# Swap by swap: a minibinder for a Sphingobacterium PepSY-like protein

The target is a putative beta-lactamase-inhibitor-like PepSY-like domain-containing protein from Sphingobacterium.

Target sequence: MKNLIKTLMVLLIAGSSFNAIGQEKVIEVANLPQPAQSFIQKHYAKDKVALTKSEKETLSPIEYKVVLASGIEIEFDSKGNWTEVDANTAAVPQEIVPAKIKTYVQKSFPDNNIVQIKKDRKGYEVELTNGIEVKFNKNADFVKIDD

Starting binder: SELERDRRILKALLEAYERQLEQLEAAIGPSRAYPHKGKREPRRRAELARNERDAALTRRYIALTRRLIREVEAELARQ

Modelled complex:
């Protein structure tokens, strides 16, 4: 009996990280880097945070993922800077979209909103209401429409 | 005692699993309710399936943790 309890406790402690693949953990919103918390408060103050996760893979910086009660998903880098906003069917906050990208989309796709934006070292990628993806370089210049 | 420490550890684990389940369940509802479009659908569907699997596992761990707490408490009462 005591050996079984200890064995099961070890398994429960190991499972408390809840890692199915890599080292993904459910965390509290207060454990996000401060810039990520500020981003949510600034742009999504009227929404609720439903789920907050950290993800750490070997030899990679930690990353964060947030799911809002509305179904909006936000990813942040290790410093808490946004790297992806997936606003589901809503428009992403206009303040986070570079002016050149807004101008291109308004001119080329006037009946569409940007519903997802990603950024990395290479530049930006946006998805529009109609499902079209558009790529921009790190200077926010148009590169191509991704097929 | 060792059993009292085990009880404290198990109760802390239970509380952590319960908070984790609350978050997973809060995300699953909205994810099911909102249709996904085009290129985002496979990714969103995979995230939902992962969260549903994680919630199911968390429920099993909660049930086991509660059972172990009862066994530890029963042993403490015999001492």
């Amino acid at each position: 009996m005591k050996n079984l309890i200890k064995t099961l406790m070890v398994l429960l402690i190991a499972g408390s990280s809840f890692n199915a693949i890599g080292q993904e953990k459910v965390i509290e919103v207060a454990n996000l880097p401060q810039p990520a918390q500020s981003f949510i408060q600034k742009h999504y103050a009227k929404d609720k945070v439903a789920l907050t996760k950290s993800e750490k893979e070997t030899l990679s910086p930690i990353e964060y993922k947030v799911v809002l009660a509305s179904g909006i998903e936000i990813e942040f880098d290790s410093k808490g800077n946004w790297t992806e906003v997936d606003a589901n069917t809503a428009a992403v906050p206009q303040e986070i979209v570079p002016a050149k990208i807004k101008t291109y989309v308004q001119k080329s796709f006037p009946d569409n909103n940007i519903v997802q934006i990603k950024k990395d070292r290479k530049g930006y990628e946006v998805e529009l209401t109609n499902g079209i993806e558009v790529k921009f370089n790190k200077n926010a210049d148009f590169v191509k429409i991704d097929d | 005692s060792e059993l009292e420490r085990d009880r404290r550890i198990l109760k802390a684990l239970l509380e952590a699993y319960e908070r984790q389940l609350e978050q997973l369940e809060a995300a699953i509802g909205p994810s099911r309710a909102y249709p996904h479009k085009g290129k985002r659908e496979p990714r969103r569907r995979a995230e939902l399936a992962r969260n549903e699997r994680d919630a199911a596992l968390t429920r099993r761990y909660i049930a086991l943790t509660r059972r172990l707490i009862r066994e530890v408490e029963a042993e403490l009462a015999r001492q």

All structures and binding effects here come from computation, not measurement.

## Round 1: Q20Y

Does Q20Y make a better binder than the starting design? No, it is predicted to be far poorer.

In the binder's first helix, Q20 rests against the target's F18 and V26. With tyrosine there, the binder cannot be placed reliably. The larger ring may not fit, though there are no contacts to confirm that.

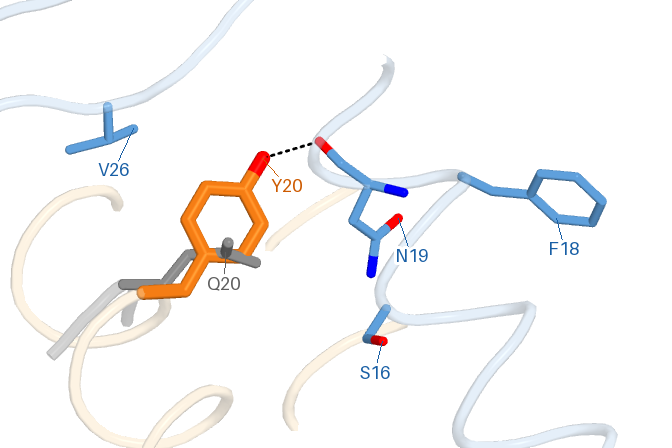
Q20Y, with the old side chain in gray, the new one in orange, and target residues S16, F18, N19 and V26 in blue. Only one of the repeated predictions is pictured each time, with dashes for its possible hydrogen bonds; the discussion ignores those that don't recur across predictions.

## Round 2: P35N, V72A and E75L

Do P35N, V72A and E75L strengthen or weaken the starting complex? They are predicted to weaken it greatly.

The binder's loop residue P35 has no lasting target contact. In its second helix, V72 meets target I5 and E75 grazes target K2. The variant has no dependable binding position. Losing proline's stiffness or valine's hydrophobic contact could matter, but the swaps cannot be separated.

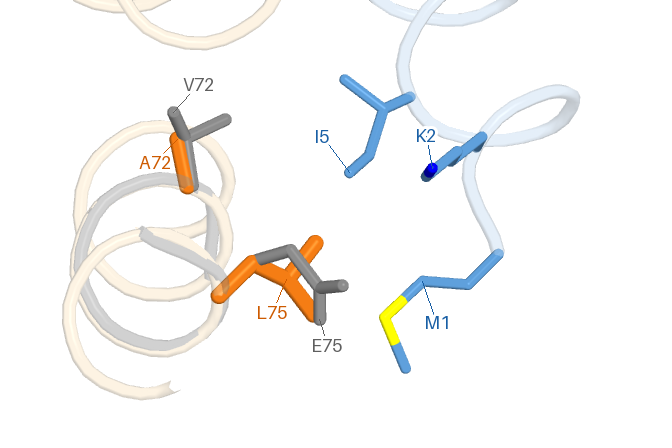
E75L and V72A, overlaid on the earlier design's pose, with target M1, K2 and I5.

## Round 3: Y34H, H36R and R43K

True or false: Y34H, H36R and R43K together favor binding over the starting design? True, by prediction, and this becomes the best design so far.

In the binder's loop, H34 keeps tyrosine's contact with target N88 and adds hydrogen bonds to N88 and the target's S70 backbone. Where H36 only brushed N88, the longer, positive R36 forms a salt bridge with target D86 and hydrogen bonds to target N88 and the G71 backbone.

In the second helix, K43 keeps arginine's bridge to target E84, adds target E75 and avoids the target's positive K118. Together, these gains apparently outweigh binder R44 letting go of target G71 and E73.

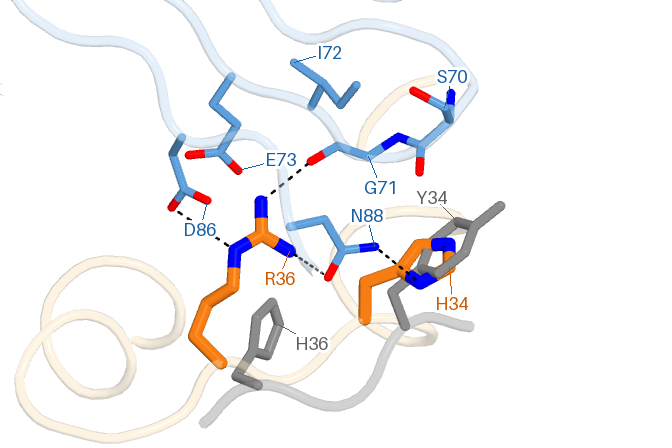
H36R and Y34H with target S70, G71, E73, D86 and N88.

## Round 4: R5E, R36H and K43R

Is the version with R5E, R36H and K43R a better binder than the best design so far? No, it is computed to be much poorer.

E5 removes a first-helix charge repulsion with target K6 but finds no partner. H36 gives up target D86 and G71, binder H34 loses its hydrogen bond to target N88, and R43 again sits near target K118. Binder R44 recovers its old contacts, which seems too little compensation.

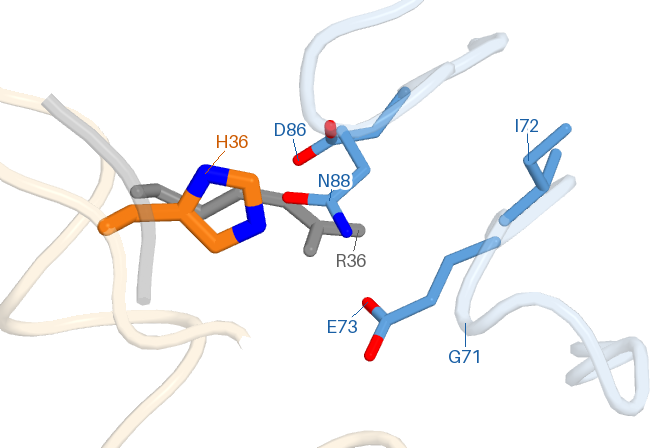
R36H with target G71, E73, D86 and N88.

## Round 5: L13T

Does L13T tighten or loosen the complex? Neither, in the prediction, so leucine stays.

On the first helix, L13 lies against target I13. The smaller threonine touches target L12 instead, while binder I9 takes over the I13 contact, which may explain the even result.

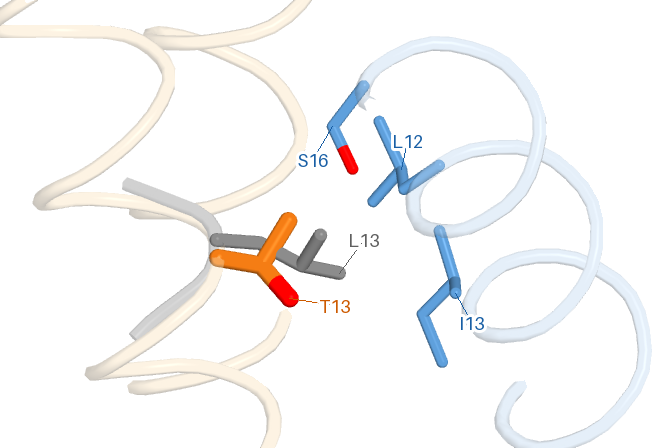
L13T with target L12, I13 and S16.

## Round 6: Y17K, R40Y and E47R

True or false: Y17K, R40Y and E47R favor binding? False; they are expected to disfavor it strongly.

First-helix Y17 hydrogen bonds to the target backbone at L12 and S16. In the second helix, R40 pairs with target D86 and E127, and E47 with target K65. The variant docks differently: K17 pairs with target E73, R47 reaches target G131, and Y40 has no stable partner. Removing several anchors at once probably undoes the original arrangement.

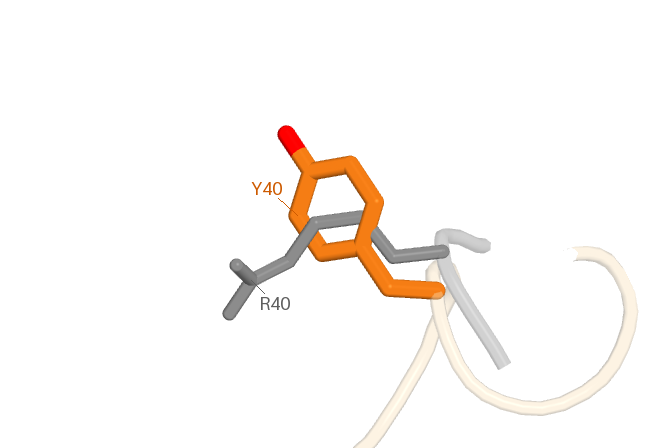
R40Y, with the old binder overlaid on the new pose and no target residue near enough to draw.

## Round 7: K39E

Does K39E improve on the best design so far? No, predicted binding is far poorer.

The binder's loop residue K39 lies against target E133. With glutamate, no trustworthy placement emerges. A likely reason is repulsion, since the swap puts a negative charge beside an acidic patch.

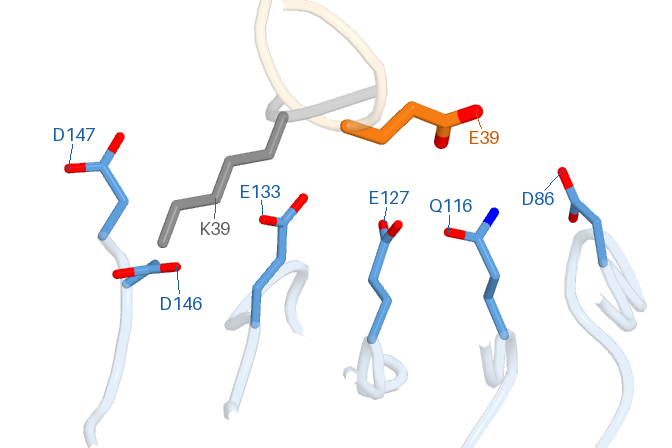
K39E with target D86, E127, E133, D146 and D147.

## Round 8: P30V

Does P30V strengthen or weaken the complex? It strengthens the modelled complex, and joins the round 3 swaps in the best design so far.

Near the end of the first helix, P30 touches target A69. Branched, hydrophobic valine reaches both A69 and target V67, and binder H34 settles against target S70 and G71. This snugger local fit seems worth the contacts that binder L24 and A27 lose with target L51 and V67, respectively.

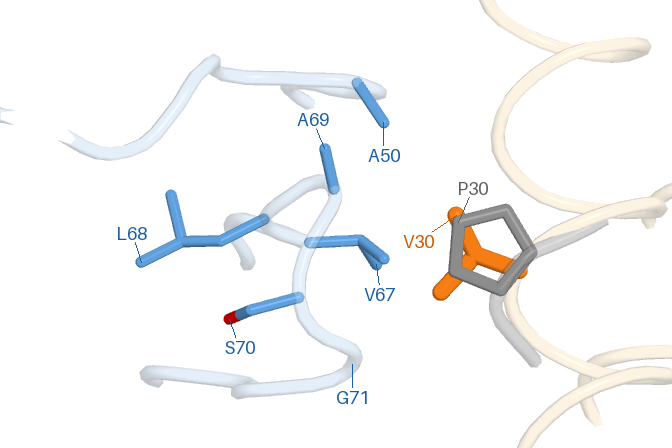
P30V with target V67, A69, S70 and G71.

## Round 9: Y17F, Q23E and H34F

True or false: Y17F, Q23E and H34F help binding? False; predicted binding falls sharply.

Both phenylalanines keep their neighbors but cannot make the side-chain hydrogen bonds: Y17's to target L12 and S16, and H34's to target S70 and N88. In the first helix, E23 lacks glutamine's donor group and loses the bonds to the target backbone at I27 and T52. Binder R19 also parts from target E28. The combined loss of polar links plausibly explains the drop.

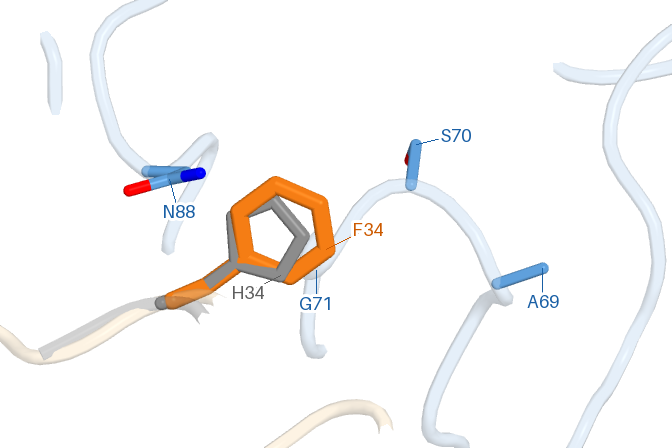
H34F with target A69, S70, G71 and N88.

## Round 10: H34V, R36H and T65V

Do H34V, R36H and T65V make a better binder? No, the prediction is a poorer one.

In the loop, V34 and H36 surrender the hydrogen bonds to target S70, G71 and N88, along with the bridge to target D86. Second-helix V65 gains a hydrophobic contact with target L12, which threonine only skimmed, but that apparently cannot make up for the loop.

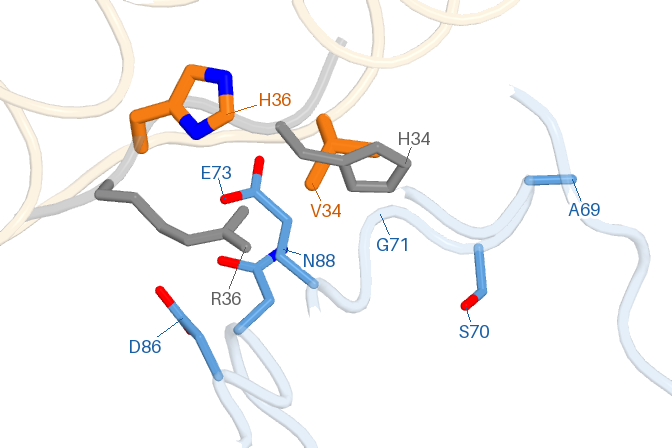
H34V and R36H with target S70, G71, D86 and N88.

## Round 11: R19Y

Is the complex stronger or weaker with R19Y? Weaker, as computed.

First-helix R19 forms a salt bridge with target E28. Tyrosine still touches E28 but is neutral, suggesting that the charge pairing is what counts here.

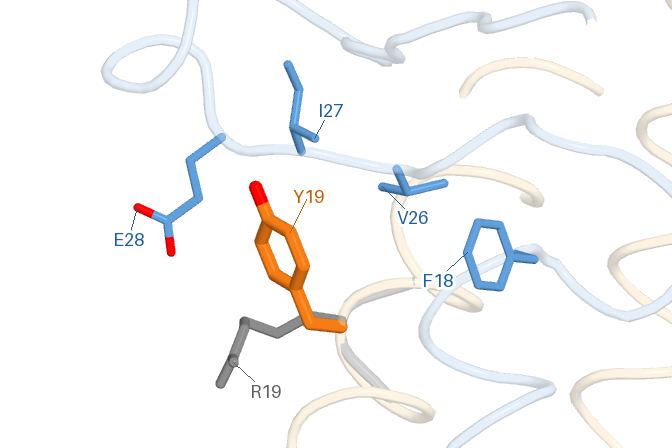
R19Y with target F18, V26, I27 and E28.

## Round 12: E2M, R5F and R40F

True or false: E2M, R5F and R40F favor binding? False; they are predicted to disfavor it.

Early in the first helix, M2 loses glutamate's bridge to target K6, while F5 removes a repulsion with that lysine. F40 still touches target E127 but forfeits arginine's bridges to target D86 and E127 and its bond to the N88 backbone. The lost charge pairs are likely culprits, though no swap is isolated.

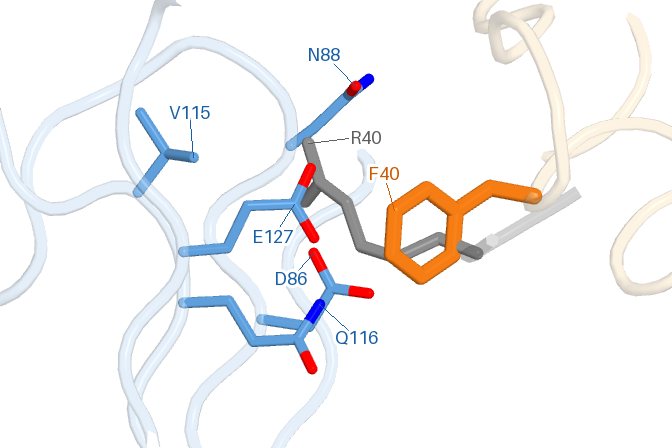
R40F with target D86, N88, Q116 and E127.

## Round 13: V30M

Is the V30M version a better binder than the best design so far? No, it is expected to bind less well.

Methionine keeps target A69 but loses target V67. Proline also missed V67, so this first-helix site seems to reward valine's compact, branched shape more than extra length.

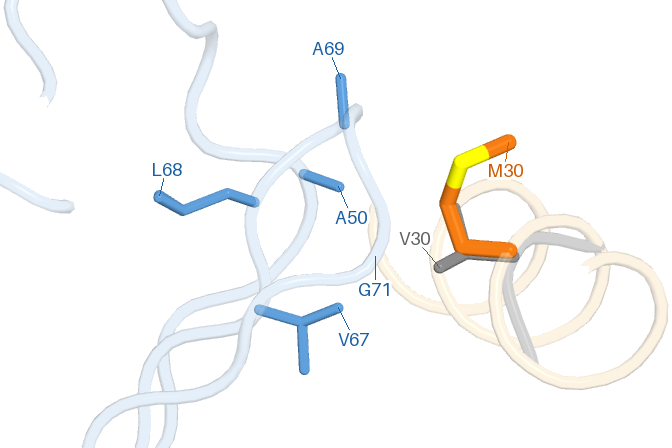
V30M with target A50, V67 and A69.

## Round 14: R36H

Does R36H alone strengthen or weaken the complex? It weakens the predicted complex.

Histidine only grazes target N88, losing arginine's bridge to target D86 and hydrogen bonds to target G71 and N88. Binder H34 loses its N88 bond too. This single swap shows that R36 matters in its own right, perhaps partly by steadying the loop.

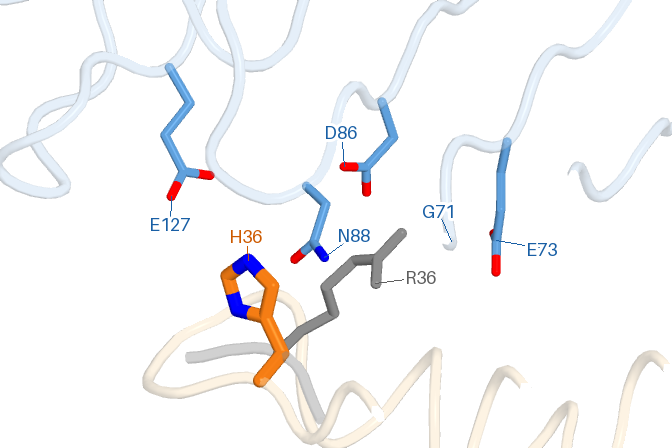
R36H with target G71, D86, N88 and E127.

## Round 15: D6E

True or false: D6E favors binding? False; computed binding is about the same, and aspartate stays.

First-helix E6 keeps the contact with target M9 but loses the bridge to target K6. Binder R5's repulsion with K6 also disappears, so the two effects may cancel.

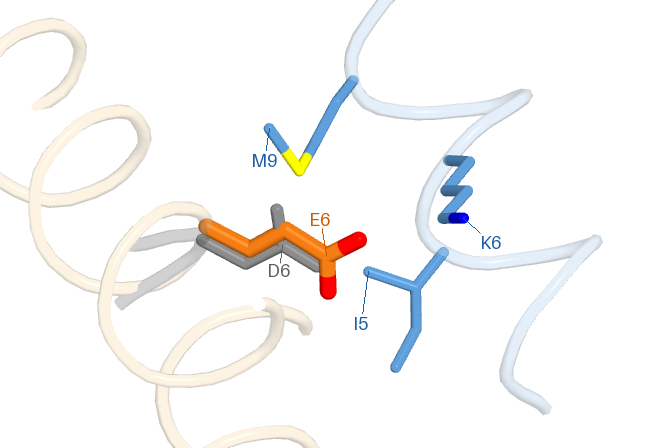
D6E with target I5, K6 and M9.

## Round 16: R5Q

Does R5Q make a better binder? No, the two are predicted to be on par, and arginine stays.

Neutral glutamine removes the positive charge near target K6 without making a lasting contact. That repulsion, near the tip of the first helix, appears to cost little.

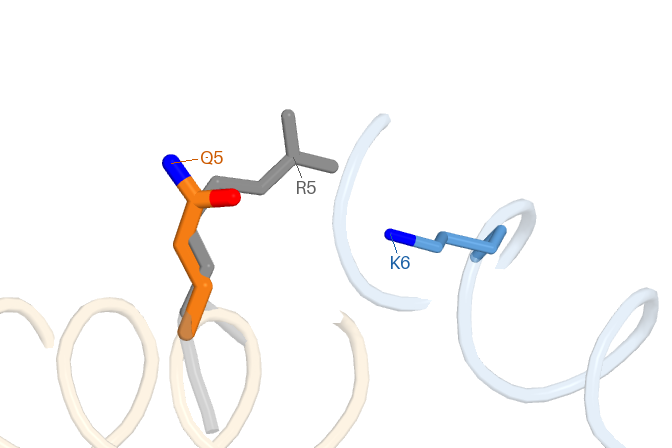
R5Q with target K6.

## The resulting design

The best design overall comes from round 8 and carries P30V, Y34H, H36R and R43K. It is predicted to bind far better than the start, with a confidently modelled interface.

Final binder: SELERDRRILKALLEAYERQLEQLEAAIGVSRAHPRKGKREPKRRAELARNERDAALTRRYIALTRRLIREVEAELARQ

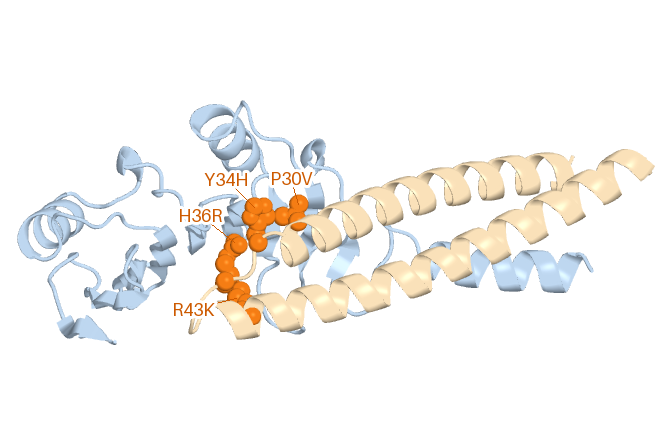
The whole final complex, with the target in pale blue, the binder in pale orange, and side chains changed from the start as orange spheres.

## What this target wants from a binder

The predictions favor positive side chains facing the target's acidic residues: binder R19 for target E28, R36 for D86 and K39 for E133, each backed by a single swap. Binder R40, pairing with target D86 and E127, and K43, pairing with target E75 and E84, fit the pattern but were changed only in combinations.

They also favor a compact, branched hydrophobic residue at binder position 30, against target V67 and A69. Grouped swaps point to hydrogen-bonding side chains at binder Y17, Q23 and H34, which grip the target's backbone. The early first helix is more forgiving, tolerating R5Q, D6E or L13T.

The changes to avoid, by these predictions, are reversing the charge at binder position 39, putting tyrosine at 20 or methionine at 30, and replacing the salt-bridging arginines at 19, 36 and probably 40 with ring side chains.